A methionine on a helix of YgiN, a quinol monooxygenase from Actinomycetes, lies amid the largely nonpolar patch where a 65-residue helical minibinder is modelled to dock. Every structure here is a prediction, and every change in binding is computed from such structures rather than measured.

Target sequence: MPEVNVVAVIKAREGKGDELATALTGLANATHGEGGCIHYSLHRGLQDADTFVTVEKWGSQQDLEGHMAAPHMQAAISQFQSLLAGAPTIIPLGAISLDDAEKGIF

Starting binder: NKAVAMFQILWGIDMLKSGDYSEEQVEEMYKTLEDIREEYEGTEFGEKAEELLKLFEEVLERFQQ

In silico complex, binder last:
């Protein structure tokens, strides 16, 4: 089963950016405990501090589906309703092979 | 993608429970659920999307009355 990459874009409601950063940090830390999580990094916009981006790699499609069903993800969804401006944008991705395996993958 | 559909269905369910949404957010979720119903027709995801569409239709009617 091929690995699956994900980029998610998450936008805070006005005035909720710092609170969202804390909540997303908690989710990221819990997510690192999942056996299918190969990479999960969290980023905050340099020009828009209410925008956050996760960059993710999962061992398989099934691993990503397991993440979506995880208790910590369901708890995060409940927490996010009051913090986010809208639903996250979630973009599943397949890697394109590149010549430099170190610079071309994460 | 099934993982994205799973997330959107869960988000929609929690959205209804919270009651904390704008008309625009409800319209966006309604369109998302329509897409899921069409893409996953004949599956449990399609059936859940259809179920949620009926609930979101009632919410939209209240905004547009």
């Amino acid at each position: 089963m091929p690995e699956v990459n994900v980029v998610a874009v998450i936008k805070a409601r006005e005035g909720k950016g710092d609170e969202l950063a804390t909540a997303l940090t908690g989710l990221a830390n819990a997510t690192h405990g999942e056996g299918g999580c190969i990479h999960y990094s969290l980023h905050r916009g340099l020009q828009d501090a209410d925008t956050f981006v996760t960059v993710e790699k999962w061992g398989s499609q099934q691993d990503l589906e397991g993440h979506m069903a995880a208790p910590h993800m369901q708890a995060a969804i409940s927490q996010f309703q009051s913090l986010l401006a809208g639903a996250p944008t979630i973009i599943p991705l397949g890697a394109i092979s590149l010549d430099d395996a170190e610079k071309g993958i994460f | 993608n099934k993982a994205v559909a799973m997330f959107q269905i869960l988000w929609g369910i929690d959205m209804l429970k919270s009651g904390d949404y704008s008309e625009e957010q409800v319209e966006e979720m309604y369109k998302t659920l329509e897409d899921i119903r069409e893409e996953y027709e004949g599956t449990e995801f399609g059936e859940k999307a259809e179920e949620l569409l009926k609930l979101f239709e009632e919410v939209l009617e209240r905004f547009q009355q």

That methionine is the target's Met68. The binder's first helix runs across it, presenting Ala3, Val4, Met6, Phe7, Leu10, Trp11 and Asp14 to the site. Beyond this helix, binder Asp20 forms a salt bridge with target Arg13, and binder Gln25 hydrogen-bonds to the target backbone. Each mutant is built on and compared with the template, the best design so far.

The first mutant, K2R/M6I, is predicted to be beneficial. Binder Lys2 only rests against target Glu65, whereas arginine adds a salt bridge. Ile6 keeps the methionine's contacts with target Glu65 and Met68 and adds Ala69, although binder Ala3 and Leu10 lose some packing. Either edit could supply the gain, and both enter the template.

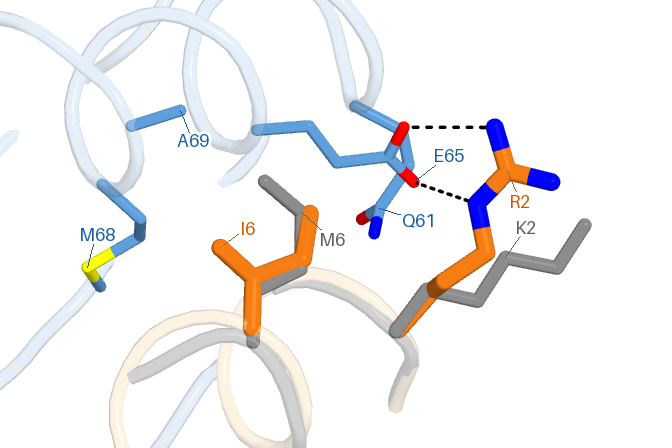
K2R/M6I beside target Glu65, Met68 and Ala69, with old side chains gray, new ones orange and target residues blue. Dashes in these pictures mark polar contacts in a single prediction; the text counts only contacts that most of the models share.

Q8R/Q25R leaves predicted binding about the same. Position 8 goes from grazing the target to having no stable contact. On the second helix, Arg25 adds hydrogen bonds to the backbone of target Gln81 and Leu84, but it approaches target Arg13, and repulsion between the positive charges may cancel the benefit.

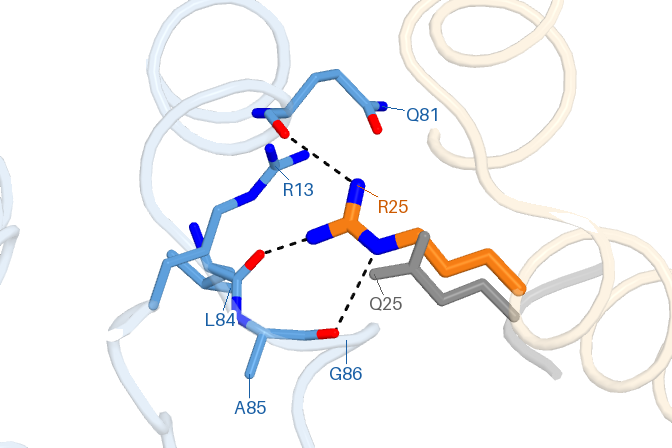
Q25R with target Arg13, Gln81, Leu84 and Ala85.

With L10Q, predicted binding is stronger. Binder Leu10 only skims the surface, while glutamine settles against target Ile77. A polar side chain may suit this spot near target Gln74, though the contacts explain the gain only partly, since hydrogen bonds to target Gln81 are lost elsewhere. The edit is carried forward.

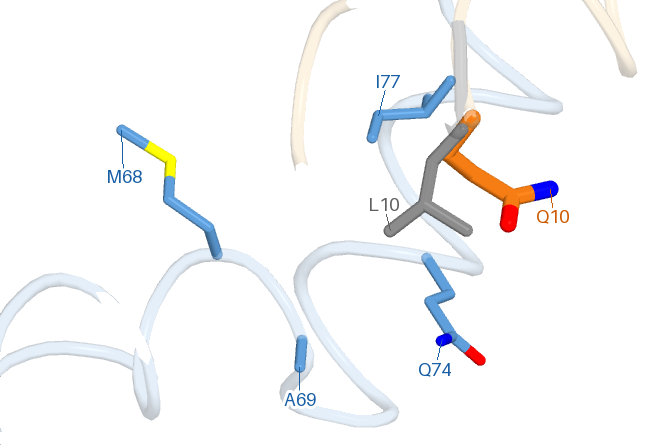
L10Q with target Met68, Ala69, Gln74 and Ile77.

M15Q/R62A is predicted to be neutral. Binder residue 15 brushes target Gln81 in either form, and binder residue 62, on the third helix, has no lasting contact. Neither position offers much to gain or lose, and the template stands.

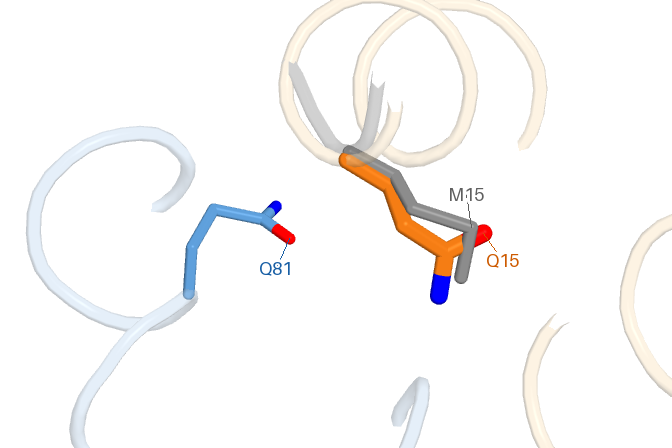
M15Q beside target Gln81.

W11Q makes predicted binding far weaker. The binder's tryptophan spreads over target Ile77, Phe80, Gln81, Leu84, Gly86, Ala87 and Pro88, of which glutamine retains only Ala87. Binder Asp14 and Ser18 lose packing too. A small polar amide apparently cannot replace a broad ring in this mostly hydrophobic hollow.

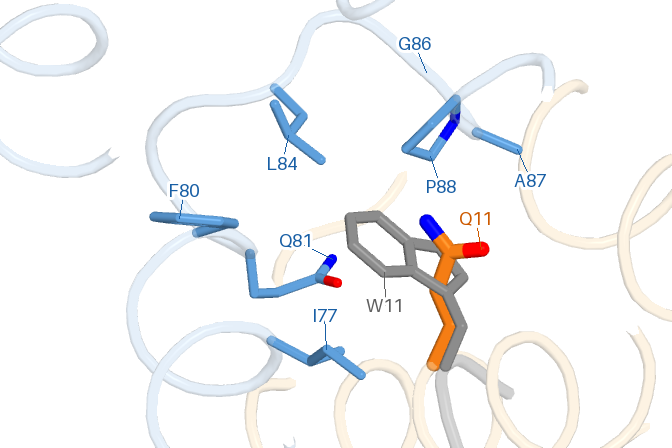
W11Q among target Ile77, Phe80, Leu84, Ala87 and Pro88.

For V26A, the prediction is essentially unchanged. Neither valine nor alanine at this position on the binder's second helix engages the target steadily, so shortening it removes nothing from the interface. The template keeps valine.

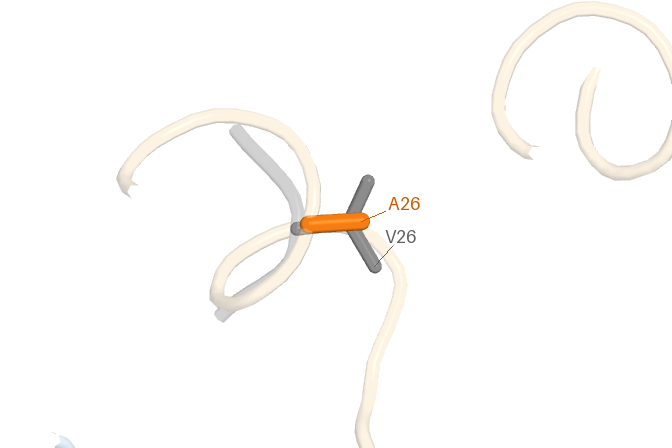
V26A, with no target residue near enough to draw.

F7K/D14I is predicted to be strongly deleterious. In the template, Phe7 nestles among target Met68, Met73, Ile77, Pro88 and Ile90, and Asp14 hydrogen-bonds to the backbone of target Ser78. The mutant cannot be placed reliably, so its contacts are unknown. Burying lysine's charge in a nonpolar pocket is a plausible cause, but D14I may contribute.

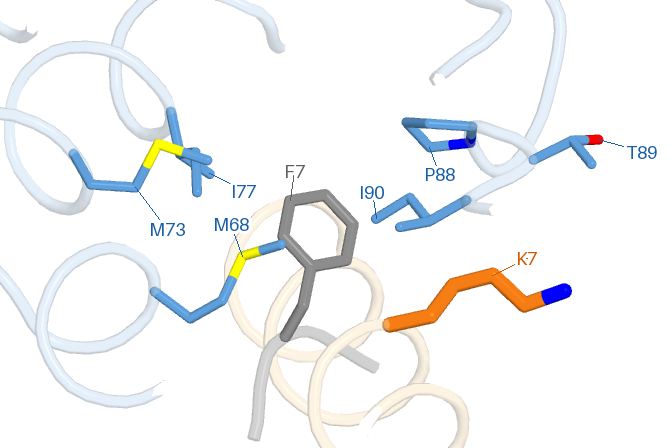
F7K with target Met68, Met73, Ile77, Pro88 and Ile90.

Predicted binding is weaker for F7Y/Q25E. Binder Tyr7 touches the same residues as phenylalanine but brings a hydroxyl into oily surroundings. Binder Glu25 loses the hydrogen bond to the backbone of target Ala85, perhaps because a carboxylate cannot donate one. Either change could be responsible.

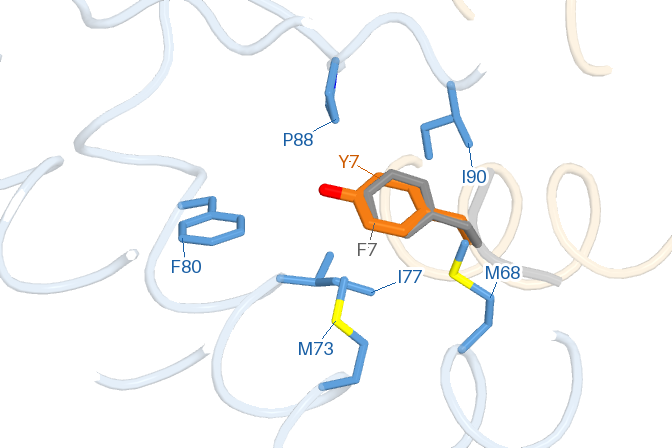
F7Y among target Met68, Met73, Ile77, Phe80 and Ile90.

V4Y/D20E is predicted to be deleterious. Binder Val4 fits against Ile90 and Pro92 on a target strand, whereas the bulkier tyrosine merely grazes Ile90. In the binder's loop, Glu20 keeps a backbone hydrogen bond to target Arg13 and reaches target Ser82, but gives up the salt bridge. Each edit thus sacrifices an interaction.

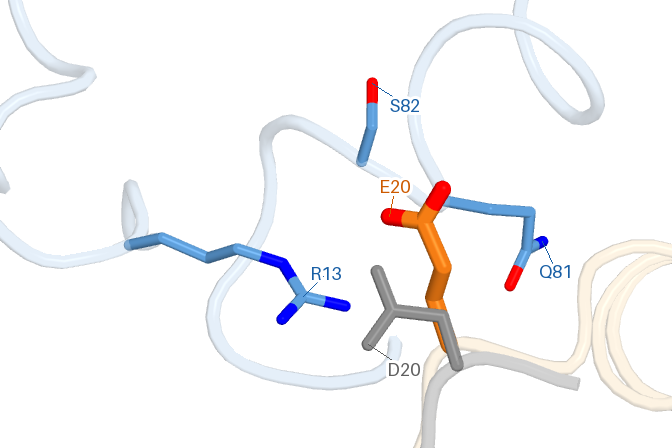
D20E with target Arg13, Gln81 and Ser82.

D14A/M15Q comes out neutral in the prediction. Binder Ala14 still touches target Gln81 but loses the aspartate's contacts with Ile77 and Ser78, and residue 15 stays peripheral. Meanwhile binder Gln10 gains hydrogen bonds to target Gln74 and the Met68 backbone, which may balance the loss. The template is unchanged.

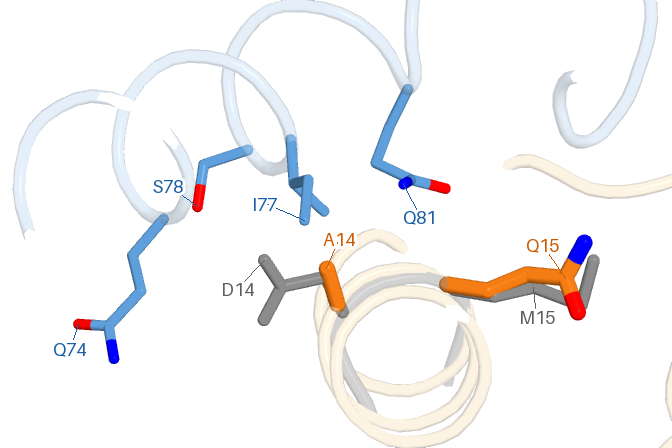
D14A/M15Q with target Gln74, Ile77, Ser78 and Gln81.

Q10M/W11M weakens predicted binding. Binder Met10 adds contacts with target Ala69 and Gln74, but Met11 packs only against Ile77, with a backbone hydrogen bond to Gln81. Target Phe80, Leu84 and Pro88 lose their contact with position 11, suggesting that a slender chain covers this surface poorly even when hydrophobic.

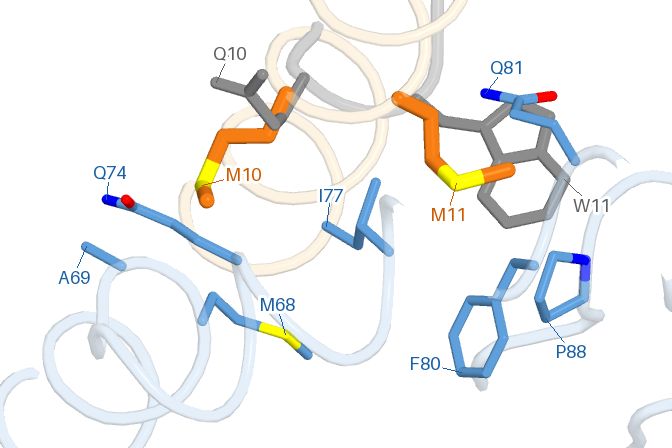
Q10M/W11M with target Ala69, Gln74, Ile77, Phe80 and Pro88.

Q10M alone is also predicted to be deleterious, so the previous loss cannot be assigned wholly to W11M. Methionine touches target Met68, Ala69, Gln74 and Ile77, where glutamine packs only against Ile77. More contact is therefore no guarantee of improvement. Since glutamine also outperforms leucine, this position seems to prefer a polar group.

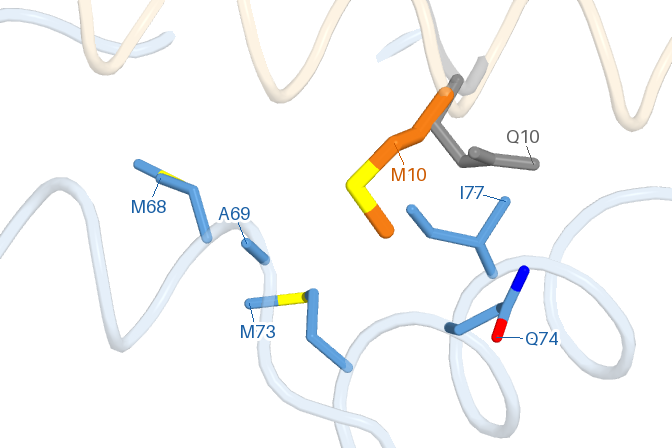
Q10M with target Met68, Ala69, Gln74 and Ile77.

With F7H/D20E, predicted binding is weaker. The smaller, more polar ring of binder His7 no longer reaches target Met73, and Glu20 again forfeits the salt bridge to target Arg13. New hydrogen bonds from binder Gln8, Trp11 and Asp14 evidently do not compensate, and the cost of each edit remains unresolved.

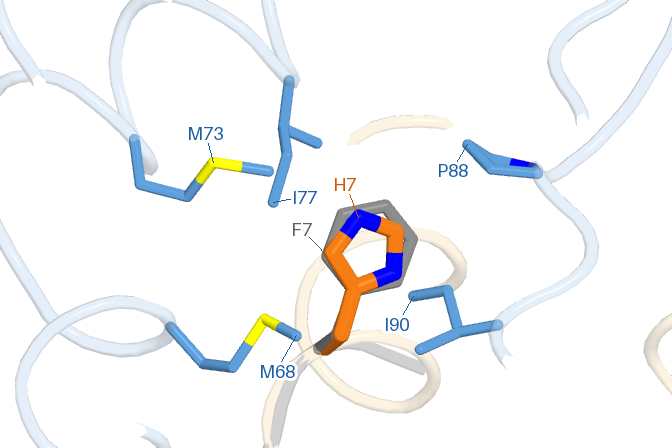
F7H among target Met68, Met73, Ile77, Pro88 and Ile90.

D14A/Q25L is predicted to be beneficial. Binder Leu25 trades a hydrogen bond to the backbone of target Ala85 for packing against Gly86, whose lack of a side chain allows close approach. With Ala14 present, binder Gln10 again bonds to target Gln74 and the Met68 backbone. The neutral D14A/M15Q result points toward leucine, or the combination, as the source of the gain, but Q25L is not tested alone. Both edits join the template.

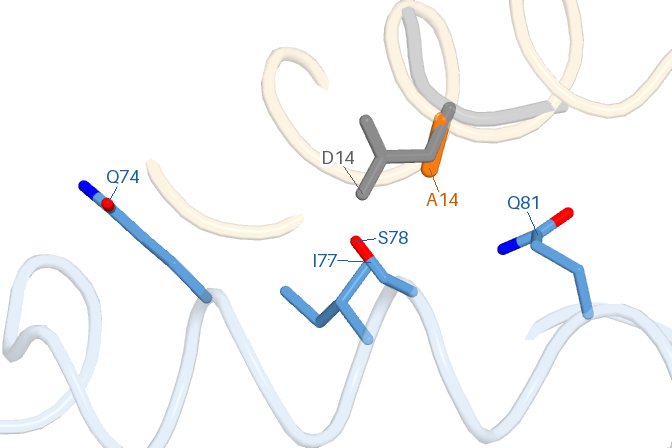
D14A with target Gln74, Ile77, Ser78 and Gln81.

Predicted binding is much weaker after F7V. Valine keeps target Met68 and Ile90 but falls short of Met73, Ile77 and Pro88, and binder Gln10, Trp11 and Leu25 also lose contacts. This single edit isolates position 7 and suggests that the pocket needs a side chain large enough to fill it as well as a nonpolar one.

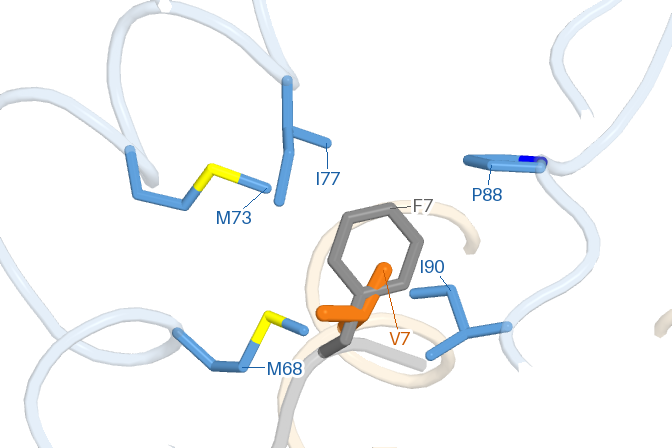
F7V among target Met68, Met73, Ile77, Pro88 and Ile90.

W11A/D20E is predicted to be severely deleterious. Binder Ala11 hardly reaches target Ile77 and Gln81, vacating the surface that the indole covered, and Glu20 loses the salt bridge to target Arg13. Given the W11Q result, the missing ring probably accounts for much of the drop.

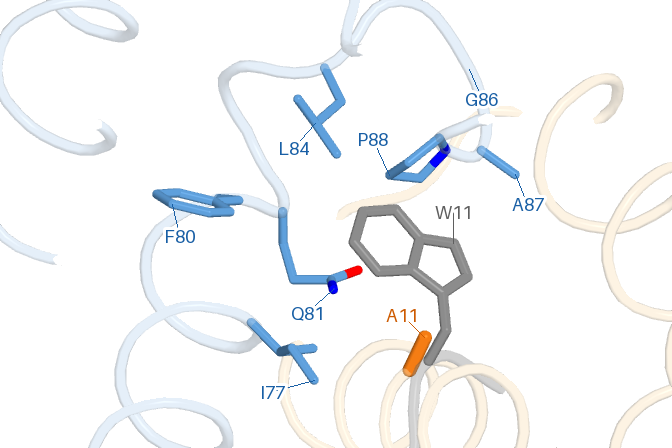
W11A with target Ile77, Phe80, Gln81, Leu84 and Pro88.

N1D/A3T gives weaker predicted binding. Binder Asp1 loses the asparagine's hydrogen bond to target Gln61, and Thr3 forms one instead. Further along, binder Val4, Ile6 and Phe7 lose contact with target Ile90, Ala69 and Met68, respectively. The branched threonine may nudge the helix out of position, although the new charge could also matter.

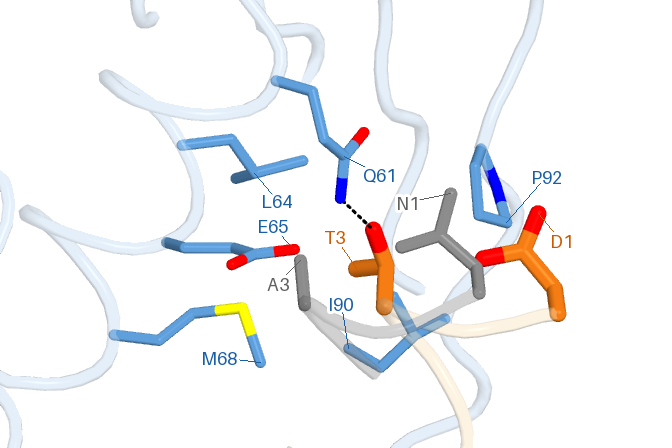
N1D/A3T with target Gln61, Leu64, Met68 and Pro92.

V4I has no appreciable effect on predicted binding. Isoleucine lies against target Ile90 and Pro92 just as valine does. Both are compact, branched and nonpolar, and the extra carbon finds no new partner. Valine stays in the template.

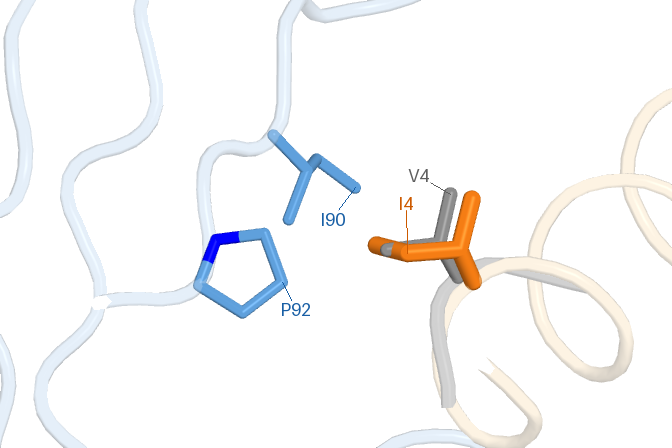
V4I beside target Ile90 and Pro92.

A3F/M15Y is predicted to be highly deleterious. Binder Phe3 adds contacts with target Met68 and Ile90, but binder Val4 and Ile6 lose packing and Gln10 loses its bond to the Met68 backbone. Tyr15 only brushes target Gln81. The resemblance to N1D/A3T suggests that bulk at position 3 disturbs the seating of the helix.

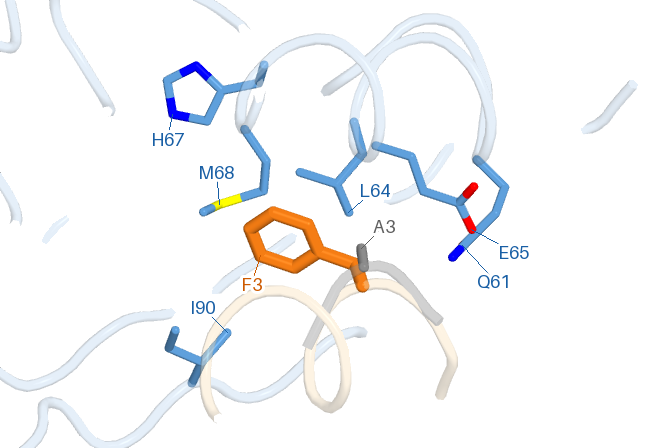
A3F with target Leu64, Glu65, Met68 and Ile90.

The best design overall carries K2R/M6I/L10Q/D14A/Q25L. Its predicted binding is far stronger than that of the starting binder, and its interface is modelled with confidence.

Final binder: NRAVAIFQIQWGIAMLKSGDYSEELVEEMYKTLEDIREEYEGTEFGEKAEELLKLFEEVLERFQQ

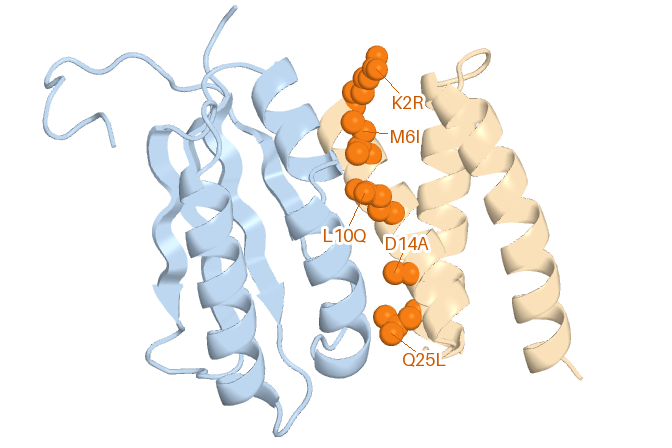
The final complex, with the target pale blue, the binder pale orange and side chains that differ from the start as orange spheres.

The predictions favor a binder helix anchored by two large aromatic residues: Phe7 in the pocket of target Met68, Met73, Ile77, Pro88 and Ile90, and Trp11 across the adjoining surface around Phe80 and Leu84. Every mutant that replaces either fares worse. Near the start of the helix, they favor a small Ala3 and a compact, branched valine or isoleucine at position 4.

Around that core, the favored binder has a polar Gln10 near target Gln74. On the evidence of paired edits, it also has Arg2 and Asp20 opposite the charges of target Glu65 and Arg13, Ile6 against target Met68 and Ala69, and a small Ala14 together with a nonpolar Leu25 on target Gly86. Binder positions 8, 15, 26 and 62 show little sign of influence. The changes to avoid are smaller or more polar anchors, bulky rings at positions 3 and 4, a hydrophobic chain at position 10, and lengthening Asp20 at the expense of its salt bridge.